# Designing a minibinder for a Spo0A C-terminal domain-containing protein

The target was the sporulation initiation factor Spo0A C-terminal domain-containing protein from Clostridiales bacterium.

Target sequence: MNKTIVKKESTKEFIELKTEDKEKQKDIIITNIIHSMCMPANLKGYYYIRDAIKMVVNDVEYISEVTKMLYPEIAEKYKTLSSKVERAIRTAISITFDRGNIEELSKYFDAKYFESDKKPKNSEFIANIAEKVKFEIE

Starting binder sequence: QPSLSKFLDILKSKNAKIKKARLEREKEENKYHYVVVIEVDYDGESEVYEFEFDLPESEGSETLVIHTFRDEKGGKMIVSYNAKEKEANLTILN

The two are predicted to dock like this:
């Protein structure tokens, strides 16, 4: 009696793996970092932060001009207000430090940032991650 | 993983090209099993590399799956899968 049960092919999926241009690679790297921190993807700030980090990676001047350049450009893309962009980013960072992966966050932030009154400002969070992204793609 | 380090070293060559790459995904009892299959053309020959990882069901059932393979030299291979868009991407940081 044959003991082998043949598995049906319908349980296995095959998906082409695309290799992407430089801009898409930045998107994937940034998403990988934020995903590893367990930032909730259902937050509006999640998408604003991804765009913000990419913009700073592409042009460091954005980090010194967050109010005049960074937030307004994101706000235009998402058809919202700069103040709402700033607030959504701040909320996403706060949630991530409260409920996220501390081990992964510690790769980008000193231990002091894990105290409730010490969470990084928007610009600090974005700049620290953008710096690491630039280092990884060099 | 020794095969990752070899694969990444080969890709540093000017003559190496990824010809095809695919992600195989299978749901098992309490996990998802993934196999990354990469065909590389190098010096007129083709070689196939396979890398695998598992995720618990709670992670593998999410819309976005990301896994990073790391070698001992700082090289990275990032595999991402978006179940909503039905799109998978391979990113190499060498």
């Amino acid at each position: 009696m044959n003991k082998t049960i043949v598995k049906k092919e319908s349980t296995k999926e095959f998906i082409e793996l695309k290799t992407e241009d430089k801009e898409k690679q930045k998107d994937i790297i940034i998403t990988n970092i934020i995903h590893s921190m367990c930032m909730p993807a259902n937050l509006k700030g999640y998408y604003y932060i991804r765009d913000a980090i990419k913009m700073v990676v592409n042009d460091v001047e954005y980090i010194s001009e967050v109010t005049k350049m960074l937030y307004p450009e994101i706000a235009e893309k998402y058809k919202t207000l700069s103040s709402k962009v700033e607030r959504a980013i701040r909320t996403a960072i706060s949630i991530t430090f409260d409920r996220g992966n501390i081990e992964e966050l510690s790769k980008y932030f000193d231990a002091k940032y894990f105290e409730s009154d010490k969470k990084p400002k928007n610009s600090e969070f974005i700049a620290n991650i953008a710096e690491k992204v630039k280092f990884e793609i060099e | 993983q020794p095969s990752l380090s070899k694969f990444l070293d080969i890709l540093k060559s000017k003559n190496a090209k990824i010809k095809k790459a695919r992600l195989e995904r299978e749901k098992e009892e309490n996990k998802y099993h993934y196999v990354v299959v990469i065909e590389v053309d190098y010096d007129g020959e083709s070689e196939v590399y396979e890398f695998e990882f598992d995720l618990p069901e709670s992670e593998g059932s999410e819309t976005l799956v990301i896994h990073t393979f790391r070698d001992e030299k700082g090289g990275k291979m990032i595999v991402s899968y978006n179940a909503k868009e039905k799109e998978a991407n391979l990113t190499i940081l060498n």

All structures and binding outcomes here were computed rather than measured, with each variant judged by how a model scored its predicted interface.

## The binder's sheet and the target's helices

Trial 1 introduced Q1G+E62K+L64Y+S80T, and predicted binding was far stronger than for the starting design. Binder Leu64 had only grazed the target, whereas the larger Tyr64 lay against target Asn32, His35 and Ser36 and hydrogen-bonded to His35. Binder Thr80, a methyl group larger than serine, packed against target Ile28. The charge reversal to Lys62 gave a salt bridge with target Glu104, though near the like-charged Lys107, while binder position 1 stayed out of contact. Fuller coverage of the helices plausibly helped, but this trial could not apportion the credit. The variant became the baseline.

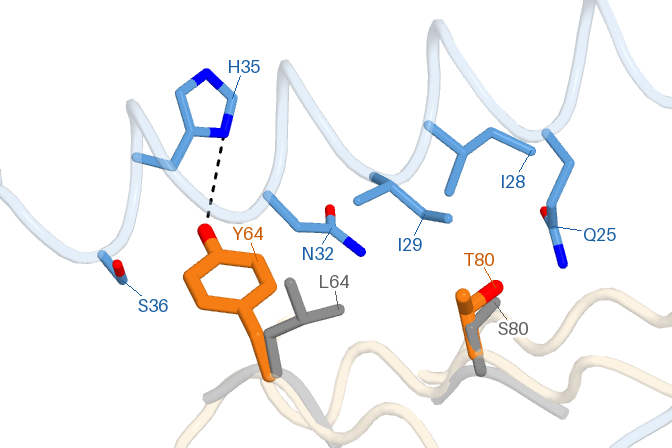
L64Y and S80T near target Ile28, Asn32, His35 and Ser36, with old side chains in gray, new ones in orange and target residues in blue. Each close-up shows one of several predicted models, with close polar atoms joined by dashes; the text counts only contacts that most of the models share.

Trial 2, I66L+V79M+T80S+Y81N, ranked far lower than the baseline. No reliable complex emerged, so only the old contacts offered clues. Binder Ile66 had rested on target Ile29 and Glu136, Thr80 on target Ile28, and Tyr81 on target Ile15, while Val79 had been marginal. Reshaping or shrinking three packing side chains at once may have removed too much nonpolar contact.

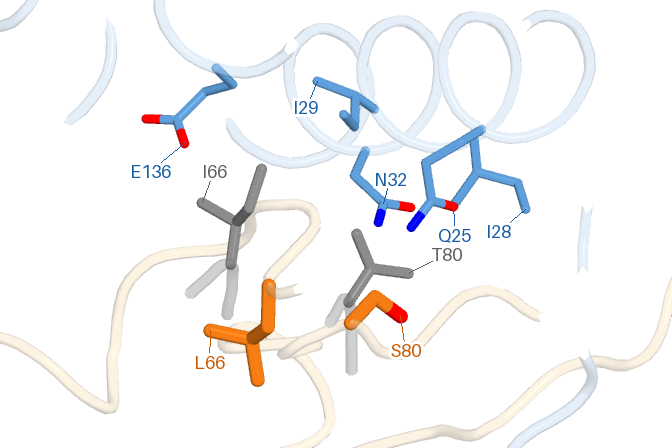
I66L and T80S, overlaid on the baseline pose, near target Ile28, Ile29 and Glu136.

In trial 3, A88E alone was predicted to bind far worse, and its placement on the target was uncertain. Binder Ala88 had nestled against target Ile15 and Leu17 and made a backbone hydrogen bond with Lys18. Glutamate probably fitted poorly because it brought bulk and a water-seeking charge to a close hydrophobic contact.

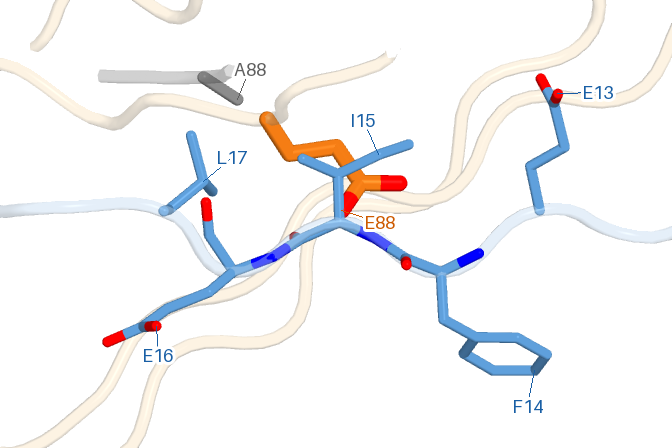
A88E, overlaid on the baseline pose, beside target Ile15, Glu16 and Leu17.

With S5T+Y64L+I66K+N89S, trial 4 was far inferior by the score and gave no dependable pose. It removed the binder's Tyr64 ring from target Asn32, His35 and Ser36, put a charge where Ile66 had met target Ile29, and shortened Asn89, which had touched target Glu20 and Ile28. Any of these could have mattered; binder Ser5 had made no lasting contact.

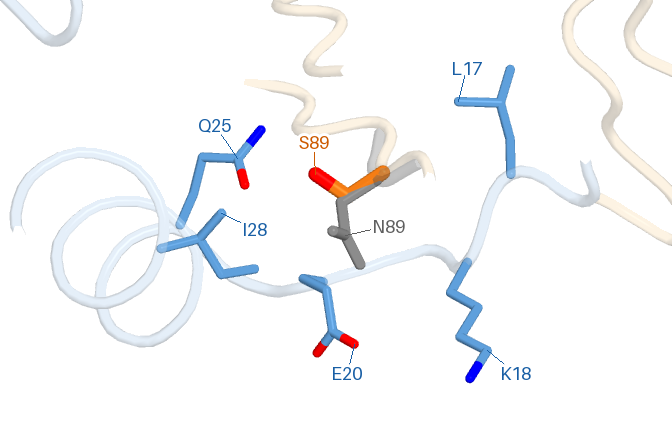
N89S, overlaid on the baseline pose, near target Glu20 and Ile28.

## The edge strands and the binder's loops

Trial 5 combined I18A+R22Y+L23K+T91I, and predicted binding was far weaker. The model could not place this variant with confidence. Binder Leu23 had packed on target Leu17, a poor partner for lysine's charge. Binder Thr91 had hydrogen-bonded to target Gln25 and the Glu20 backbone, and isoleucine has no hydroxyl to offer such partners. The effects of replacing binder Arg22, against target Phe14, and the peripheral Ile18 could not be separated from these.

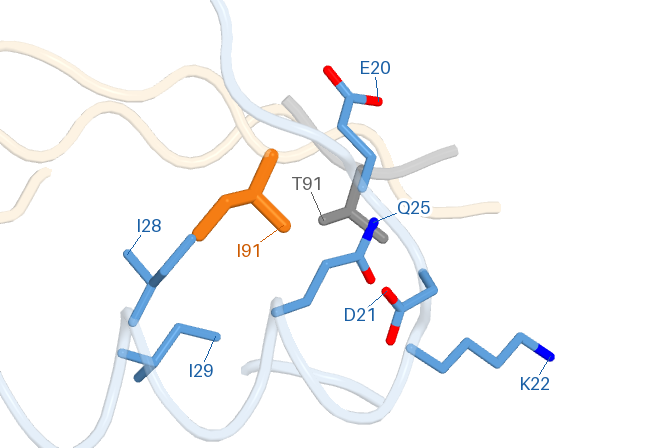
T91I near target Glu20, Lys22 and Gln25.

The K73D+A83I variant of trial 6 ranked higher and became the baseline. Neither binder loop position touched the target steadily before or after, so direct contacts did not explain the gain. Elsewhere, binder Gly60 and Ser61 formed hydrogen bonds with target Lys107 and Glu104, respectively, while the Lys62 salt bridge to target Glu104 and the Tyr64 bond to target His35 disappeared. The substitutions may have acted indirectly on how the binder sat.

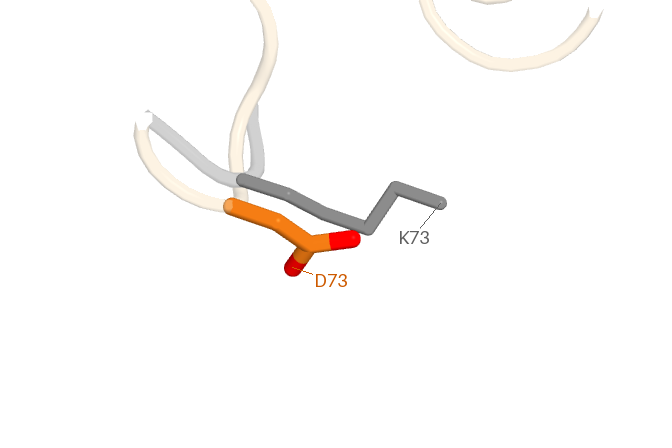
K73D, with no target residue close enough to be drawn.

Trial 7 made the single substitution L23I, which was predicted to bind far worse. Like leucine, binder Ile23 paired its backbone with target Ile15 and packed on Leu17. Farther away, however, binder Gly60, Tyr64 and Thr80 lost hydrogen bonds to target Lys107, Tyr108 and Gln25, respectively. Isoleucine branches closer to the backbone and might have nudged the sheet, although the local contacts revealed no defect.

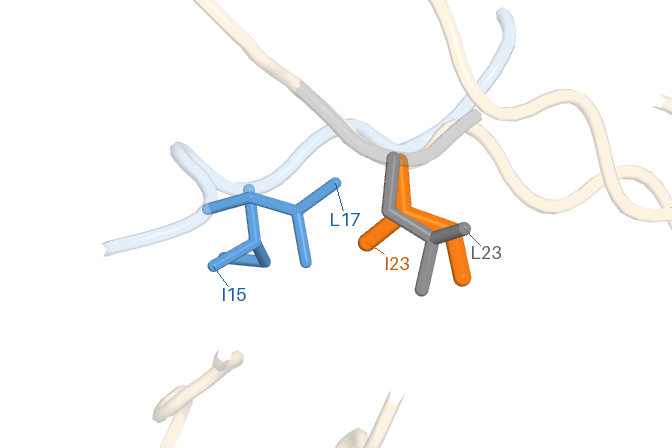
L23I beside target Ile15 and Leu17.

In trial 8, E24R+A88R ranked far lower. Binder Glu24 had formed a salt bridge with target Lys12; Arg24 still touched Lys12 and Phe14 but brought a like charge to the lysine. Binder Arg88 retained alanine's contacts, while Arg25 lost its backbone pairing with target Glu13. Either substitution could have been responsible, though both arginine here and glutamate in trial 3 put a large charged group beside target Ile15 and Leu17.

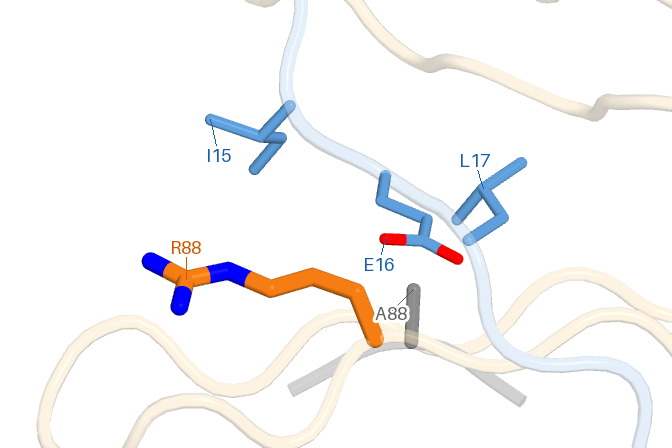
A88R beside target Ile15, Glu16 and Leu17.

## Polar contacts across the sheet

Trial 9 tested Y64F+I78A+N82R+K86D and was far inferior by the score, with no trustworthy binding pose. Phenylalanine lacked the hydroxyl of binder Tyr64, now hydrogen-bonded to target Tyr108, and alanine offered less than Ile78 had to target Gln25 and Ile137. Binder Asn82 had hydrogen-bonded to target Asn32, and Lys86 had paired with target Glu13, which aspartate would tend to repel. Each substitution thus threatened an existing interaction.

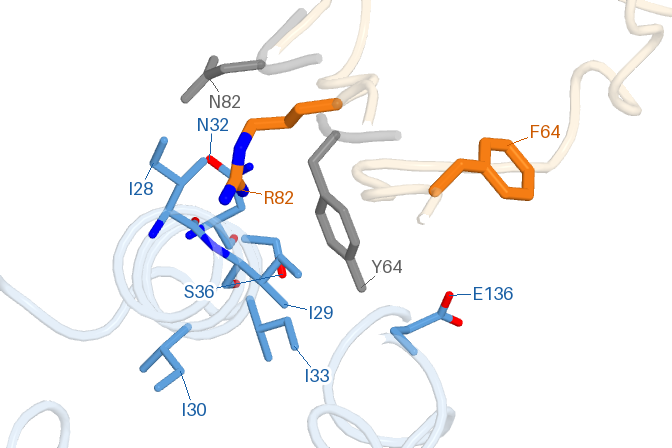
Y64F and N82R, overlaid on the baseline pose, near target Asn32, Ile33 and Ser36.

Predicted binding was far weaker for A21E in trial 10. Binder Glu21 kept alanine's backbone bond and packing with target Leu17, and even added a hydrogen bond to target Thr19. Yet binder Gly60 and Ser61 lost their bonds, and Tyr64 left target Ser36. A charge beside a leucine may have been costly, and the extra hydrogen bond did not compensate for whatever was disturbed.

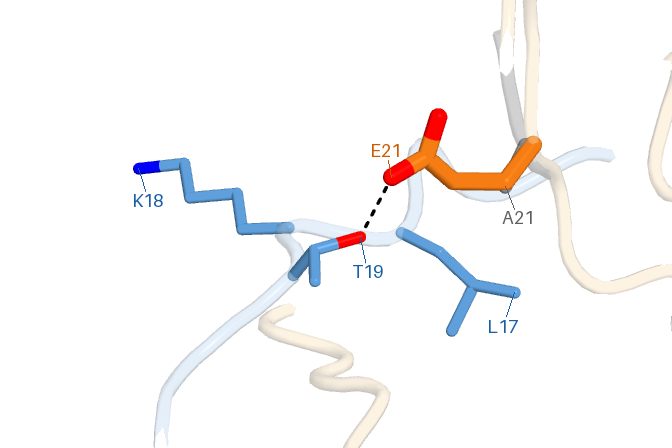
A21E beside target Leu17, Lys18 and Thr19.

Trial 11, E24N+Y81V, was predicted to bind far worse. Neutral Asn24 gave up the binder's salt bridge with target Lys12 and only brushed Phe14. Binder Tyr81 had hydrogen-bonded to target Glu13 and covered Ile15, which the shorter valine scarcely reached. Both substitutions thinned the contact around the target's strand, a likely reason for the decline.

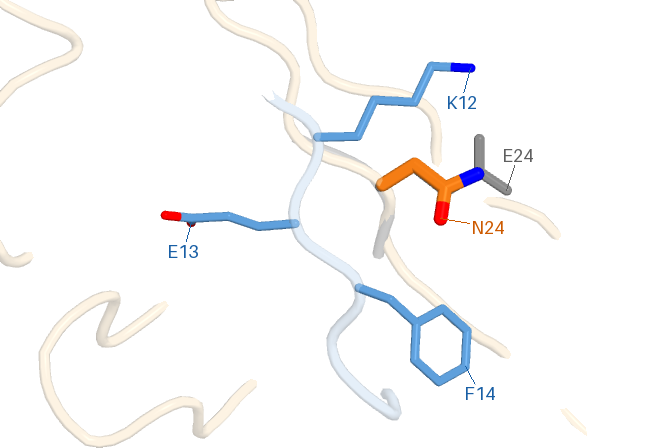
E24N near target Lys12, Glu13 and Phe14.

The pair E26R+L90V ranked far lower in trial 12. Binder Arg26 still touched target Lys12, and Val90 kept its packing on target Leu17 and its backbone bonds with Lys18 and Glu20. The visible losses were remote, at binder Gly60, Ser61 and Tyr64. Charge repulsion or a looser fit from valine was possible, but the local contacts established neither.

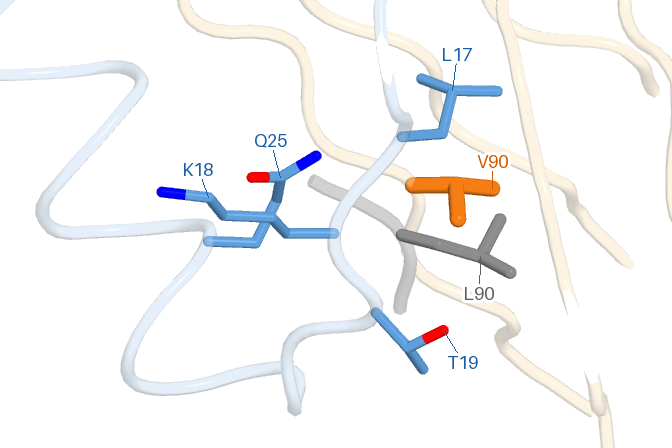
L90V near target Leu17, Lys18 and Thr19.

## The target's C-terminus and the interface rim

In trial 13, G60Y+R70N was inferior by the score. Binder Gly60 had made a backbone hydrogen bond to target Lys107, whereas Tyr60 hardly touched it, perhaps because the loop needed glycine's flexibility. The long side chain of binder Arg70 had reached the backbone of target Phe135 and Glu138; the shorter asparagine made no lasting contact. Either loss could have contributed.

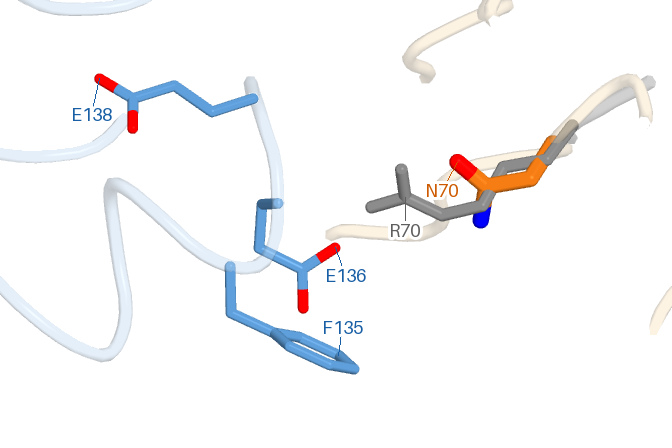
R70N near target Phe135, Glu136 and Glu138.

Trial 14 introduced V79N+L93Y, for which predicted binding was far weaker and the pose unresolved. Binder Val79 had lain at the fringe of target Leu17 and Gln25, and Leu93 against target Lys22. Asparagine favors strands less than valine does and might have unsettled the sheet, or tyrosine might have been too bulky.

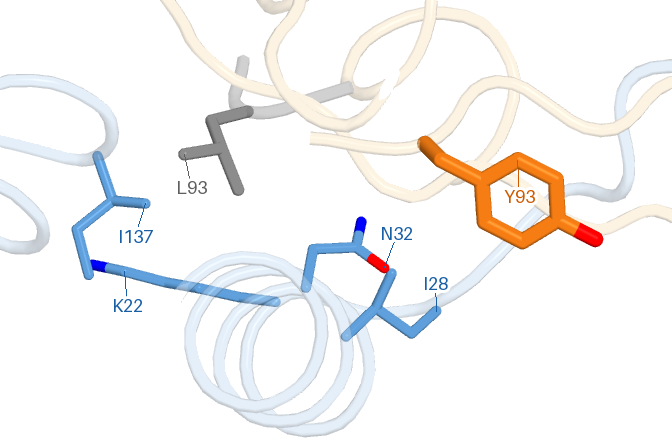
L93Y, overlaid on the baseline pose, near target Lys22 and Ile137.

With E29P, trial 15 was predicted to bind better, and the substitution was carried into the baseline. Neither residue at this binder loop position contacted the target steadily. Binder Thr80 even lost its packing on target Ile28, and Tyr81 its bond to target Glu13, so the contacts did not account for the improvement. Proline restricts the backbone and may have steadied the loop following the binder's first strand.

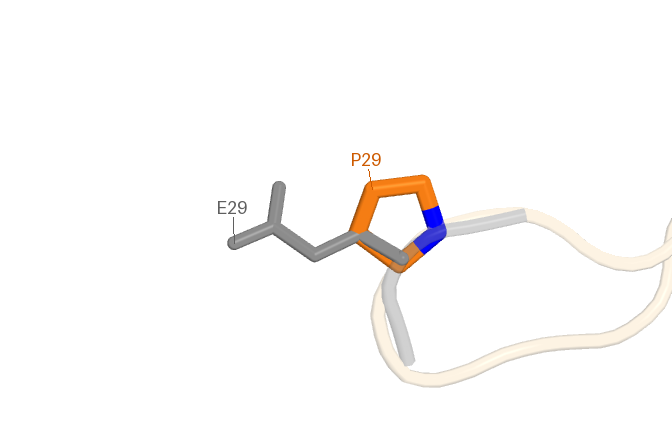
E29P, with no target residue near enough to be shown.

Trial 16, E26D, ranked about level with the baseline and was not retained. Binder Glu26 had only skimmed target Lys8 and Lys12. Asp26 packed on Lys12, but binder Glu24 lost its salt bridge to that lysine and Arg22 left target Phe14. Keeping an acid nearby may have offset these losses.

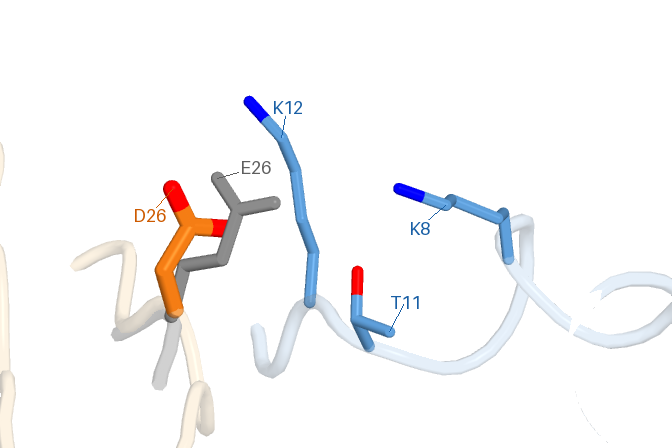
E26D near target Lys8, Thr11 and Lys12.

## The helical face and the strand pairing

Trial 17 made the reversion Y64L on its own, and predicted binding was far weaker. Binder Tyr64 had spanned target Asn32, Ile33 and Ser36 and hydrogen-bonded to Tyr108; leucine reached only Asn32. Binder Gly60, Ser61 and Thr68 also lost hydrogen bonds. This isolated tyrosine's importance and suggested that its broad ring and polar tip anchored this side of the interface.

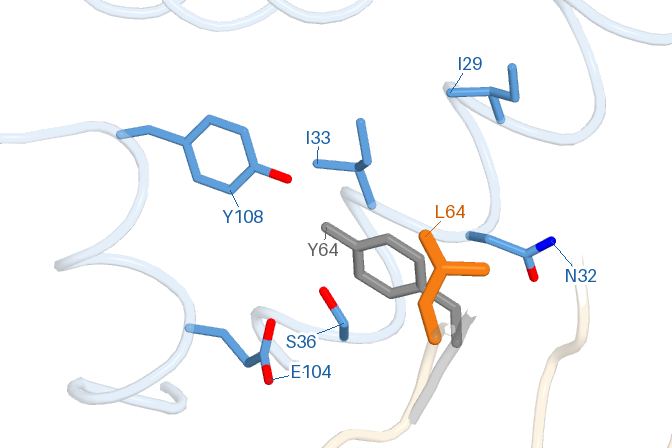
Y64L near target Asn32, Ile33, Ser36 and Tyr108.

In trial 18, P29E+Y64F+T80S+N89D ranked far lower. The binder shifted, and Phe64 met target Thr31 instead of tyrosine's partners. Binder Ser80 lost threonine's hydrogen bond to target Gln25 and its packing on Gln25 and Ile29, while position 29 of the binder remained out of contact. Binder Asp89 and Glu87 gained salt bridges with target Lys24, but these apparently could not make up for the other changes.

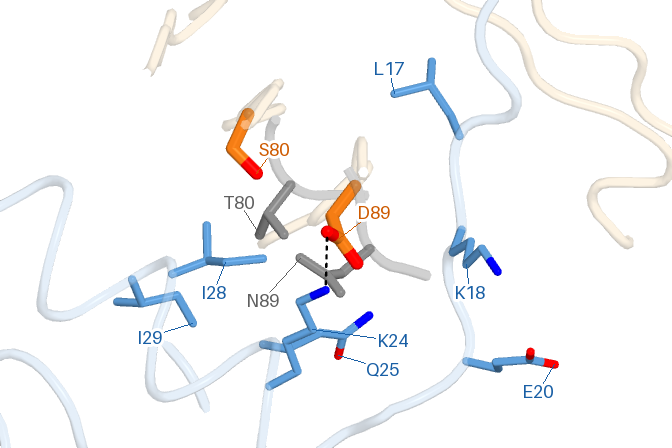
N89D and T80S near target Lys24, Gln25, Ile28 and Ile29.

Trial 19, L23M+E24A+R25M+R70L, was predicted to bind far worse. Binder Met23 kept its backbone pairing and packed on both Ile15 and Leu17 of the target, but Ala24 could not form the salt bridge to target Lys12. Binder Met25 lost arginine's backbone bond and salt bridge with target Glu13, and Leu70 lost the bonds to the target's C-terminal backbone. Nonpolar side chains probably served these polar partners poorly.

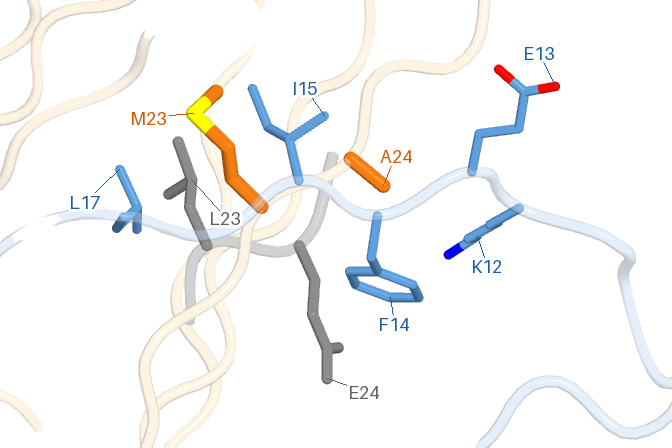
L23M and E24A near target Lys12, Phe14, Ile15 and Leu17.

## What this target wants from a binder

The best design came from trial 15 and carried Q1G+E29P+E62K+L64Y+K73D+S80T+A83I. It ranked far higher than the starting design, with a confidently predicted interface.

Final binder sequence: GPSLSKFLDILKSKNAKIKKARLEREKEPNKYHYVVVIEVDYDGESEVYEFEFDLPESEGSKTYVIHTFRDEDGGKMIVTYNIKEKEANLTILN

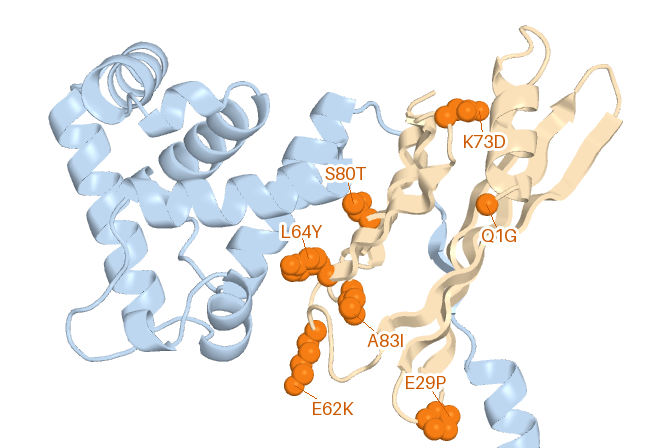
The final complex, with the target in pale blue, the binder in pale orange and side chains that differ from the start as orange spheres.

The predictions favored backbone pairing along target residues 13 to 20, with binder Ala21, Leu23, Ala88 and Leu90 packed around target Leu17, and Ala88 and Tyr81 against target Ile15. Single substitutions supported alanine over glutamate at binder positions 21 and 88, and leucine over isoleucine at 23. Complementary charges bordered this patch: an acid near target Lys12, and binder Arg25 and Lys86 near target Glu13.

On the helices, the clearest preference was for tyrosine at binder position 64. Evidence from combined substitutions also favored nonpolar isoleucine at 66 and 78, hydrogen-bonding threonine at 80 and 91, and a long arginine at 70 reaching the target's C-terminus. The binder's Gly60, Ser61 and Lys62 loop engaged target Glu103, Glu104 and Lys107, and its hydrogen bonds often vanished in lower-ranked variants. Loops away from the target also offered gains, notably with binder Pro29. The predictions argued against placing charge in the hydrophobic patch, stripping polar groups from their partners, or trading Tyr64 for leucine.